# A helical minibinder on a Corynebacterium DUF305 protein

The starting design is an 89-residue, three-helix minibinder that lays its first and third helices against a largely acidic, helical surface of a DUF305 domain-containing protein from Corynebacterium. Nothing here was measured: the structures and all effects on binding are a model's predictions.

Target sequence: MMKKTRIGIAILASASLALAACTTTDEEVVDPADGAAATATAAEDTTADTTTEDTTDEDVAADPAGNNEDDVEFAQMMIPHHEQGVELSDIILAKDGVDPRVQDLAQRIRDAQFQEAEQMRSWLDAWGAPQPEDTDMDHSDMDGMLDPEEVAEVEAADTPEAQELFLDHMISHHEGAVDMAETHRDNGQNEDALALSEQIVRTQEAEIAEMEEVRDSL

Starting binder: QEEREEEREFYRAQFEFIRERYEQREEFFEENGSPELVEEFEEYMDEMEEALERPDDYSDEEFEEVFRELERFFAELRREYYKYVARRR

Folding the sequences together gives this model.
């Protein structure tokens, strides 16, 4: 039973546990990711091996007849596109004094895009296709992607300006995602990926309208 | 139990996202990052990895605190990185 106690990290300094002041409640405090993330993990070992196998459904196994090159390309391009949306949302959410409507939009976008990216990563694995990082593709040309300097502008701006930049960039970023999803909807084969593309179009068009309304009211 | 395990898998995905972003920028942080901030962030990265590998050694509250601190340090590093990017234009 011996446990190497915390060694490299001075427990007492971690005991600056002041932080421990947060040890009180356990149930509701899992806030940040609770909603969106809970369902993003496609894989969590359904623990199928433990569940007695009422697994008439062999999910996630790659089905070669179930996907095509357009499905793979969609996932490989949309993942980094979504992950930039996550980072842009994280930037605005870390600023002080953000308008509550912008906070709510950024949180919802962050959670949905993170979950969708994780889902697409699991599909690439199931299809036996490479992850975006393992391809030679240059993702900087996708519609609506920000250059690093554009992201840096949002990070550096004070909150009033950062909110406007966030909304303008995220609207354009969403427009690019909708275009990519529409192209995939016309050309893809995999039923789950097609359903995601339809969901992206519907939800991101609604979010564009909401972001435009918030922007106009600031 | 199943809910708790699912929640921890979500945190694993968040941790991997942070790690990938950090690794993509690691050369910048080694050369230009605030040394104390980098060291503290890396210590929380190690602690988070330990928590994910040995979940029974952490209460839910301890687990969440490790992740929260990891996120705080990462946000500071991200600000340093993008300040550098802005100056290069």
């Amino acid at each position: 039973m011996m446990k190497k106690t915390r060694i490299g990290i001075a427990i007492l300094a971690s005991a600056s546990l002041a932080l421990a002041a947060c040890t009180t409640t356990d149930e509701e405090v899992v806030d940040p990711a609770d909603g969106a993330a809970a369902t993003a993990t496609a894989a969590e070992d359904t623990t199928a091996d433990t569940t007695t196998e009422d697994t008439t459904d062999e999910d996630v196994a790659a089905d070669p007849a179930g996907n095509n090159e357009d499905d793979v390309e969609f996932a490989q391009m949309m993942i980094p596109h979504h992950e930039q949306g996550v980072e842009l949302s994280d930037i605005i959410l870390a600023k002080d004094g953000v308008d509550p409507r912008v906070q709510d939009l950024a949180q919802r976008i962050r959670d949905a895009q993170f979950q969708e990216a994780e889902q697409m990563r699991s599909w690439l694995d199931a299809w036996g296709a490479p992850q975006p990082e393992d391809t030679d593709m240059d993702h900087s040309d996708m519609d609506g992607m920000l250059d690093p300097e554009e992201v840096a502008e949002v990070e550096a701006a004070d909150t009033p300006e950062a909110q406007e930049l966030f909304l303008d960039h995220m609207i354009s970023h969403h427009e690019g995602a909708v275009d990519m999803a529409e192209t995939h909807r016309d050309n893809g084969q995999n039923e789950d990926a097609l359903a995601l593309s339809e969901q992206i179009v519907r939800t991101q068009e609604a979010e564009i309208a909401e972001m435009e309304e918030v922007r106009d009211s600031l | 139990q199943e809910e708790r395990e699912e929640e921890r898998e979500f945190y694993r995905a968040q941790f991997e996202f942070i790690r990938e972003r950090y690794e993509q920028r690691e050369e910048f942080f080694e050369e230009n990052g605030s040394p104390e901030l980098v060291e503290e962030f890396e210590e929380y990265m190690d602690e988070m990895e330990e928590a994910l590998e040995r979940p029974d050694d952490y209460s839910d509250e301890e687990f969440e605190e490790v992740f929260r601190e990891l996120e705080r340090f990462f946000a500071e590093l991200r600000r340093e990185y993008y300040k550098y990017v802005a100056r290069r234009r």

On binder helix 1, A13, Q14 and F17 gather around target F114. F17 also rests against target E83 and V86, while Q14 hydrogen-bonds to target R110. Further along, binder E20 lies near the like charge of target E133, and binder R21 and R25 form salt bridges with target E87.

From binder helix 3, R78 stretches across target E87, D90 and I91 and pairs with target E155, against which binder R79 also lies. Binder Y82 hydrogen-bonds to target E87 and sits on target V151, A152 and E155, and binder V85 covers target P148, E149 and A152. Each step makes a few substitutions in the current lead, the best design up to that point.

## The margins of the interface

With E9T, F10Q and E64D in step 1, the predicted affinity stays about where it was. None of these binder positions holds a steady contact before or after, so losing an aromatic ring and a charge seems to cost little, although the pose shifts. The starting design remains the current lead.

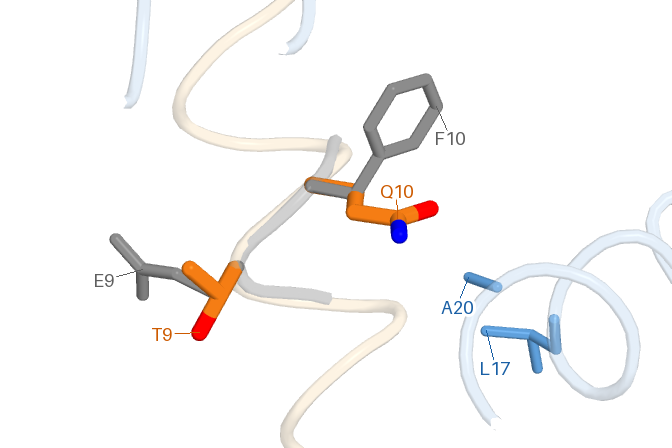
E9T and F10Q near target L17 and A20, with the old binder laid onto the new pose, old side chains gray, new ones orange and target residues blue. Dashes in these pictures mark polar contacts in a single prediction; only those that persist from model to model count as bonds in the text.

Step 2 makes E65A and R68Q, and predicted binding is essentially unchanged relative to the current lead. Both charged residues sit on helix 3 without a steady partner. Afterwards A65 only grazes target A10 and Q68 still has none. Neither substitution is kept.

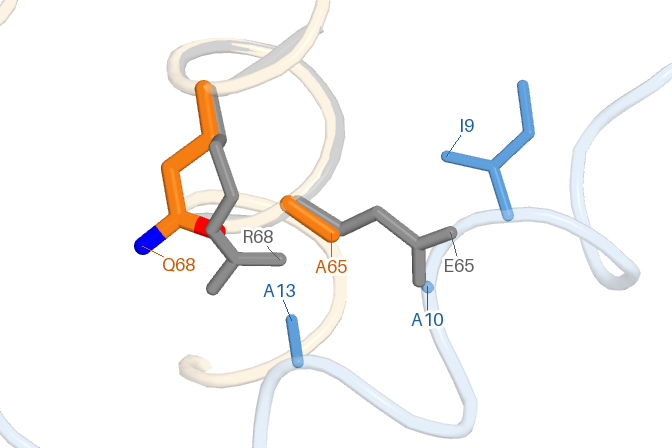
R68Q and E65A, with target I9, A10 and A13.

## Helix 1, from target F114 to E87

Step 3, with Q14E, R19Y and R25I, probably gives a far worse binder, by the model's estimate. The variant cannot be placed reliably, so its contacts are unknown. Binder R19 had no steady partner, Q14 was bonded to target R110, and R25 paired with target E87. Isoleucine cannot make that salt bridge, which is a plausible cause, but the three substitutions are not separated here.

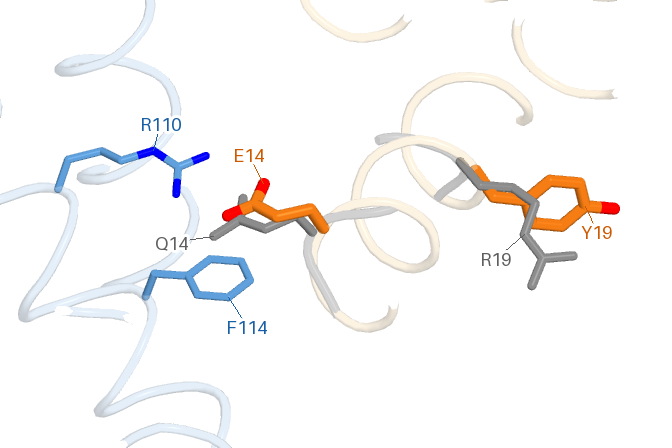
Q14E and R19Y laid onto the earlier pose, beside target R110 and F114.

With F17L and E20V in step 4, the predicted affinity falls steeply, and again no dependable pose emerges. Removing the acid near target E133 looks harmless, so suspicion falls on the leucine, which offers less surface than a phenyl ring to target E83, V86 and F114. Valine is also a poor helix former, however, and may share the blame.

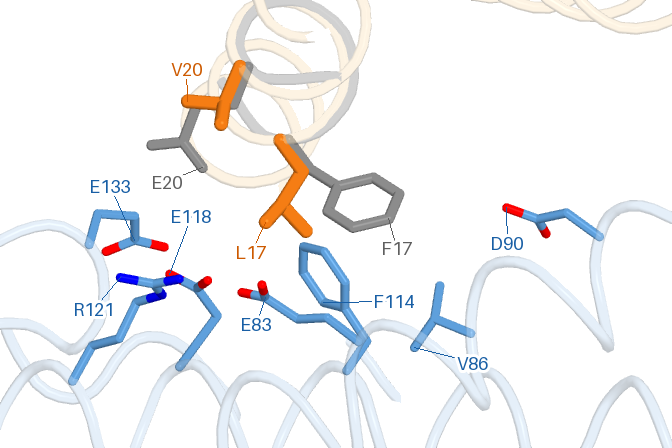
F17L and E20V laid onto the earlier pose, among target residues including E83, V86, F114 and E133.

## Helix 3 and the surface around target E155

Step 5 combines E64I, E65W and R78M, and computed binding is greatly weakened, with no well-defined complex. Of these binder residues only R78 was steadily engaged. Methionine could imitate its long stem over target I91, but offers no charge to target E155 or the acids nearby. That loss is the likeliest explanation, though the new hydrophobic residues at 64 and 65 could contribute.

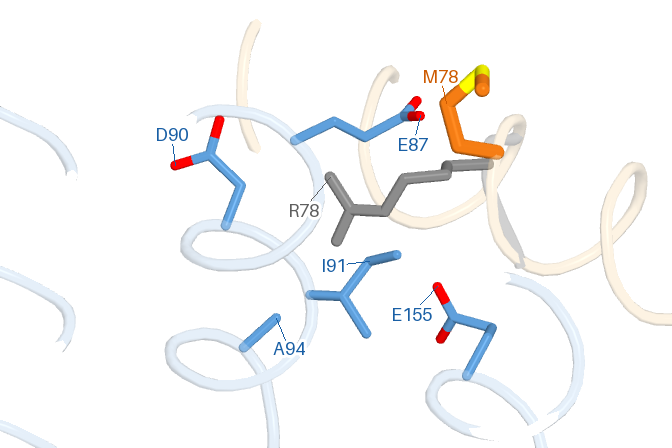
R78M laid onto the earlier pose, with target E87, D90, I91, A94 and E155.

E61H and A86M, in step 6, are expected to make a worse binder. Position 61 has no steady contact in either form. A86 just reached target A152, whereas M86 lies against both A152 and E153 of the target, in a different pose. The longer side chain may gain its local packing at the expense of the overall fit. The starting design still leads.

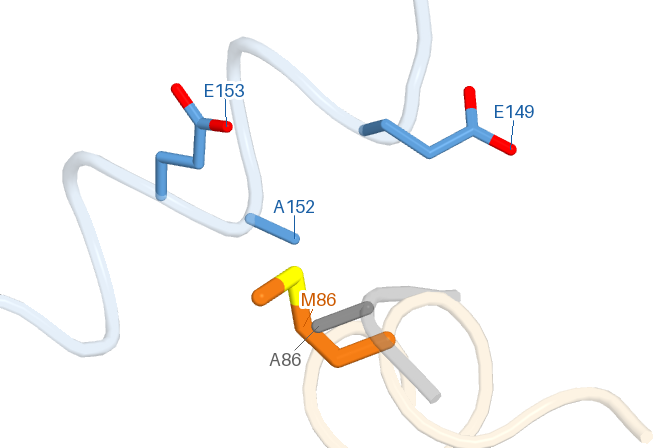
A86M, with target E149, A152 and E153.

## Helix 1 near target R110 and F114

With F10N and R72K in step 7, the predicted affinity rises. F10 had no steady contact, N10 merely brushes target Q115, and position 72 keeps its positive charge without finding a partner. The pose shifts, but the contacts do not explain the gain or assign it to either substitution. Both are carried forward in the current lead.

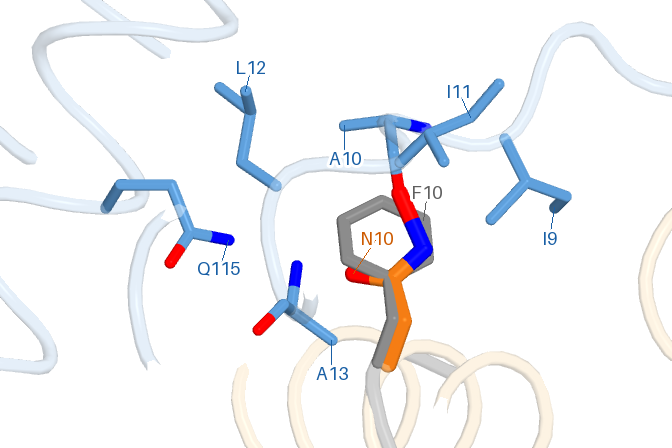
F10N, with target I9 through A13 and Q115.

Step 8 adds Q14E, F17Y and E64K, and modelled binding improves relative to the current lead. At position 14 the hydrogen bond to target R110 becomes a salt bridge, while the side chain still lies on target F114. Y17 preserves the ring's contacts with target E83, V86 and F114, and K64 has no steady partner. As the pose shifts, binder E20 also loses a close approach to target E83 that it had in the previous lead.

The new charge pair is an attractive explanation, although it is not isolated. Q14E also appeared in step 3, which suggests that the trouble there came from its companions. All three substitutions are kept.

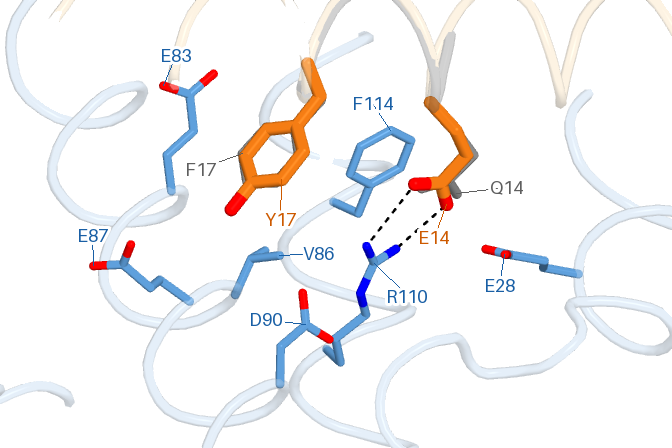
F17Y and Q14E, with target residues including E83, V86, R110 and F114.

Step 9, with E14I and E40R, is predicted to give a worse binder and is set aside. I14 still contacts target F114 and, in a shifted pose, meets target L17, but the salt bridge to target R110 is gone. Since binder position 40 makes no steady contact either way, it seems that hydrophobic packing at 14 does not repay the loss of the polar partner.

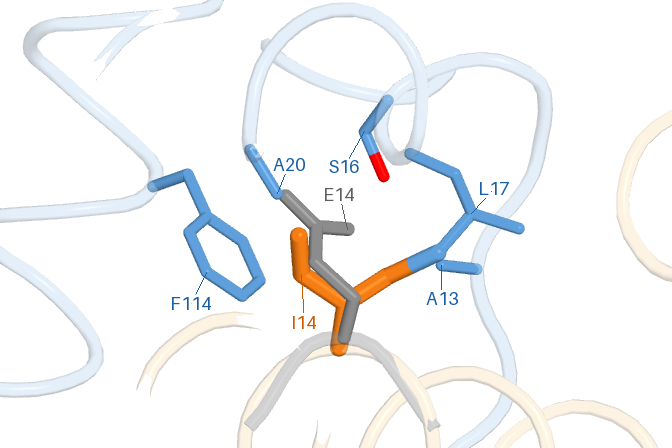
E14I, with target A13, S16, L17, A20 and F114.

## The two contact helices and their flanks

With E6A, S34E and R79A in step 10, the computed affinity holds roughly level, and the current lead stands. Binder positions 6 and 34 have no steady contacts. A79 still touches target E155, and binder R78 picks up a contact with target D90 as the pose shifts. Position 79 apparently needs neither the length nor the charge of arginine.

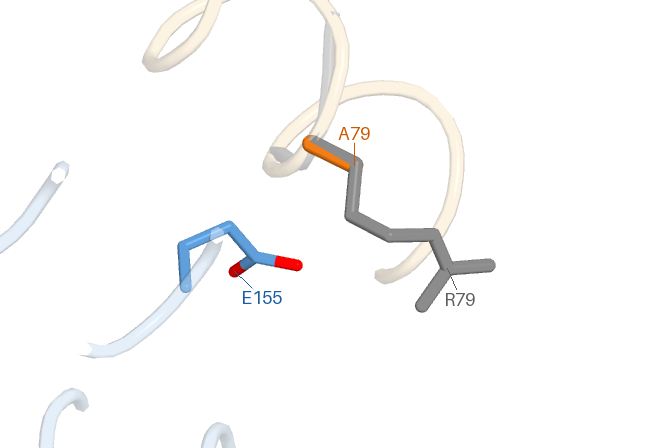
R79A beside target E155.

Step 11 makes Y17D, Q24K and D57W, and predicted binding is much weaker than in the current lead. No reliable pose remains. Binder Q24 and D57 only skimmed target E133 and R6, respectively, while Y17 sat against target E83, V86 and F114. Aspartate removes that ring and would put a negative charge beside target acids. Together with step 4, this points to a need for an aromatic residue at 17, though neither step changes it alone.

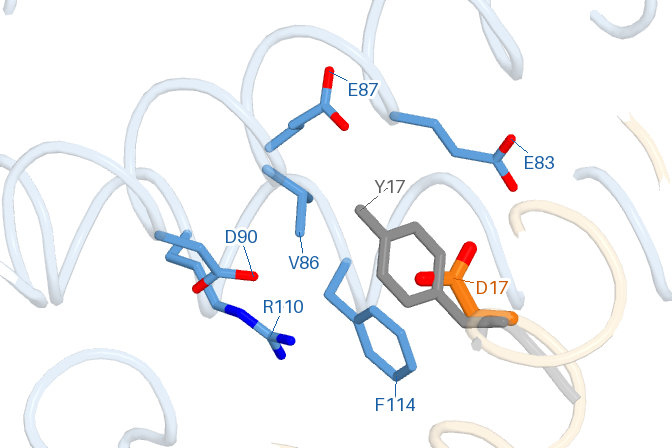
Y17D laid onto the earlier pose, among target E83, V86, E87, D90, R110 and F114.

N10Q and E42K, in step 12, are probably neutral according to the model, and are not retained. In the current lead neither binder position has a steady contact, and neither gains one. Lengthening the amide at 10 by one carbon and reversing a charge on helix 2 both appear tolerable.

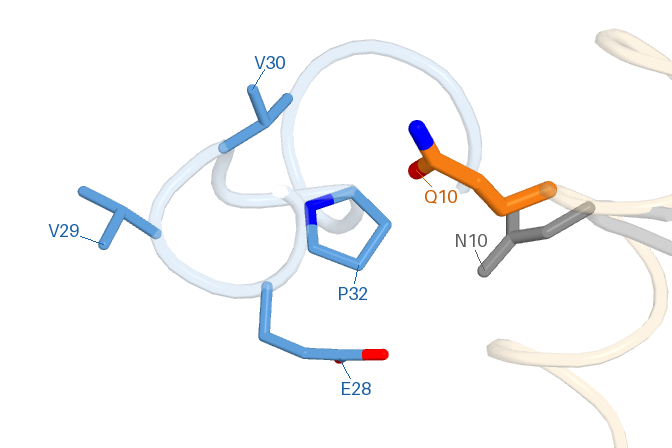
N10Q, with target E28, V29, V30 and P32.

With E65L and E71M in step 13, the predicted affinity hardly moves. Binder E65 had a glancing contact with target I9, and L65 now rests on target L12. M71 just reaches target R110, where the glutamate had no steady contact. Extra hydrophobic contact with the target's N-terminal stretch brings no evident benefit, and the current lead is unchanged.

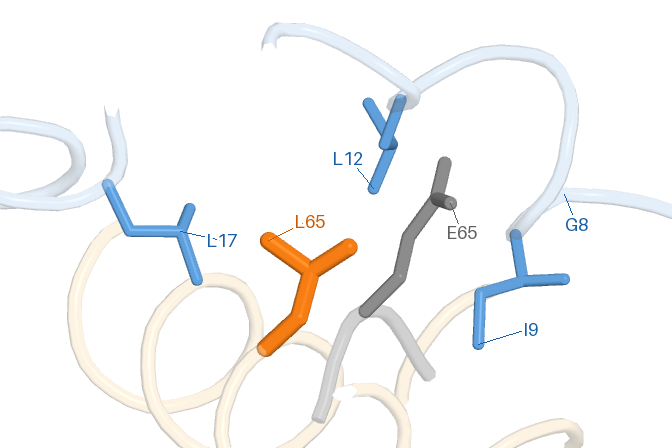
E65L, with target G8, I9, L12 and L17.

## Around target P148 and E87

Step 14 brings E6I and V85G, and modelled binding weakens relative to the current lead. Binder position 6 remains out of contact. V85 covered target P148 and E149, and glycine gives that up, while binder Y82 also loses its packing against target E155. The missing side chain is the likely cause, perhaps compounded by glycine loosening the end of helix 3.

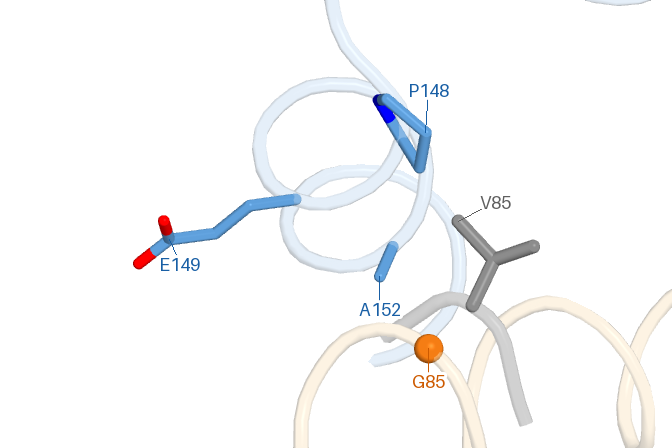
V85G, with target P148, E149 and A152.

R21N and E39Q, in step 15, come out as a roughly neutral change in the prediction and are not kept. The salt bridge from binder R21 to target E87 dwindles to a light touch, and position 39 loses a marginal contact with target M1. Not every salt bridge is essential: this one may be spare because binder R25 and Y82 are still available to the same carboxylate.

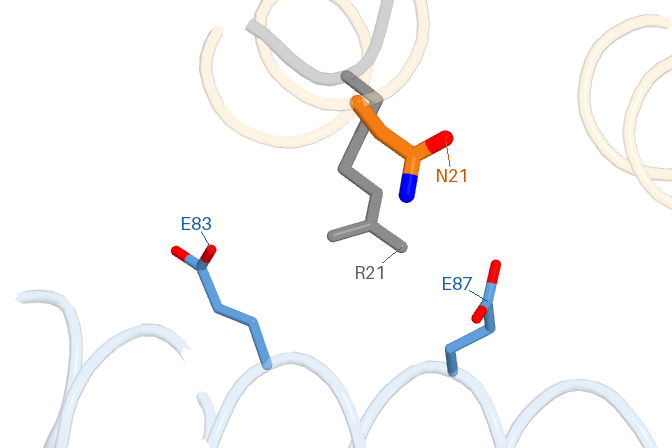
R21N beside target E83 and E87.

With N10A, R25P and R79K in step 16, the predicted affinity drops sharply. The binder takes a different pose, in which P25 has lost target E87 and K79 has lost target E155, while position 10 still has no steady partner. Positions 10 and 79 have tolerated other substitutions, so proline is the main suspect. It removes a salt bridge and also lacks the backbone NH that a regular helix needs.

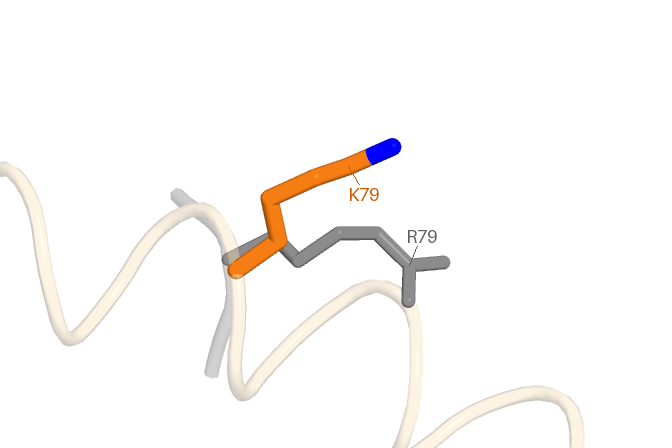
R79K, with the old binder laid onto the new pose and no target residue near enough to draw.

## The neighbourhood of target R110

Step 17 makes E14D, R25I and E71L, and computed binding is far weaker than in the current lead. The pose is different, with L71 now lying on target F114. D14 keeps its contacts with target R110 and F114 but sits near the like charge of target D111. I25 gives up target E87 and only grazes target P32. Either change could hurt, though every variant lacking R25 has fared very badly, always in company with other substitutions.

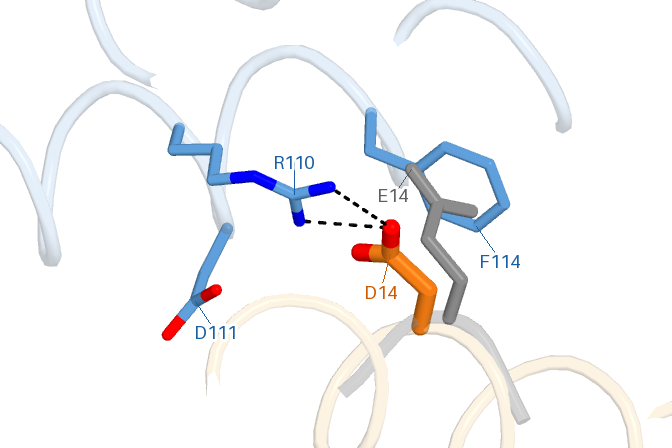
E14D, with target R110, D111 and F114.

Step 18, with E14R and E65D, is expected to give a much worse binder. Position 65 loses only its faint contact with target I9. R14 still lies on target F114, but it sets a positive charge beside target R110, and the binder adopts a different pose. Turning an attraction into a repulsion is the natural reading.

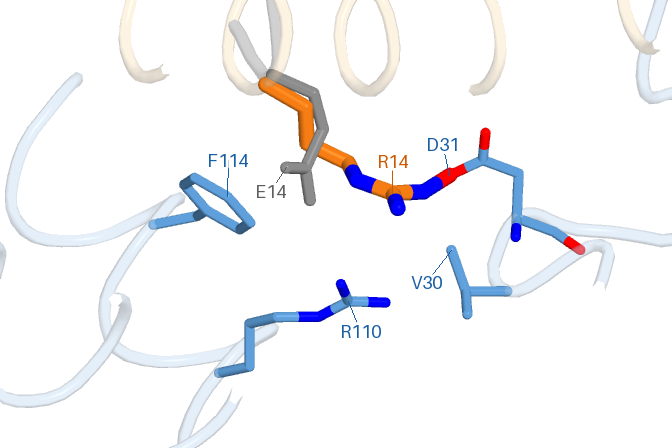
E14R, with target V30, D31, R110 and F114.

## The whole interface

The best design is the one from step 8, carrying F10N, Q14E, F17Y, E64K and R72K. It is predicted to bind far better than the starting design, and its interface is modelled with confidence.

Final binder: QEEREEERENYRAEFEYIRERYEQREEFFEENGSPELVEEFEEYMDEMEEALERPDDYSDEEFKEVFRELEKFFAELRREYYKYVARRR

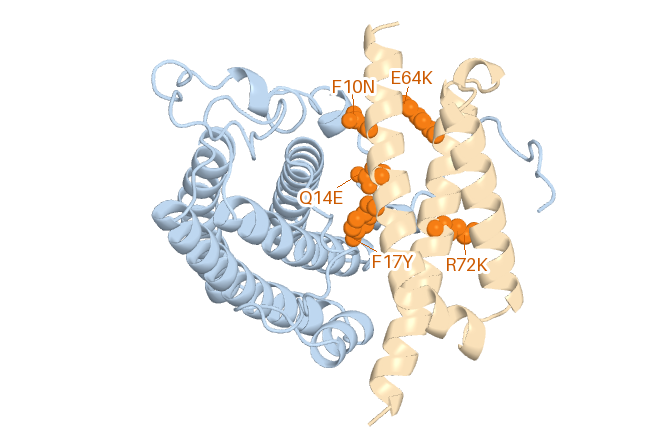
The final complex, with the target pale blue, the binder pale orange and the side chains that differ from the start as orange spheres.

On binder helix 1, the predictions favor an aromatic ring at 17 against target V86 and F114, a glutamate at 14 paired with target R110, and an arginine at 25 paired with target E87. On helix 3 they favor an arginine at 78 reaching target E155, and a hydrophobic side chain such as valine at 85 over target P148 and E149. All of these preferences are inferred from substitutions made in groups.

Binder A13 and Y82 sit in the interface of both the starting and final designs, and binder E47, Y58 and E62 meet target R6 in the final one, but none of them was varied. There is apparent freedom at binder positions 21 and 79, and at peripheral sites such as 42 and 65.

The predictions argue against giving up the ring at 17, the positive charge at 25 or 78, or the side chain at 85. They also disfavor a basic or hydrophobic residue at 14, a proline within helix 1 and, more tentatively, extra bulk at 86.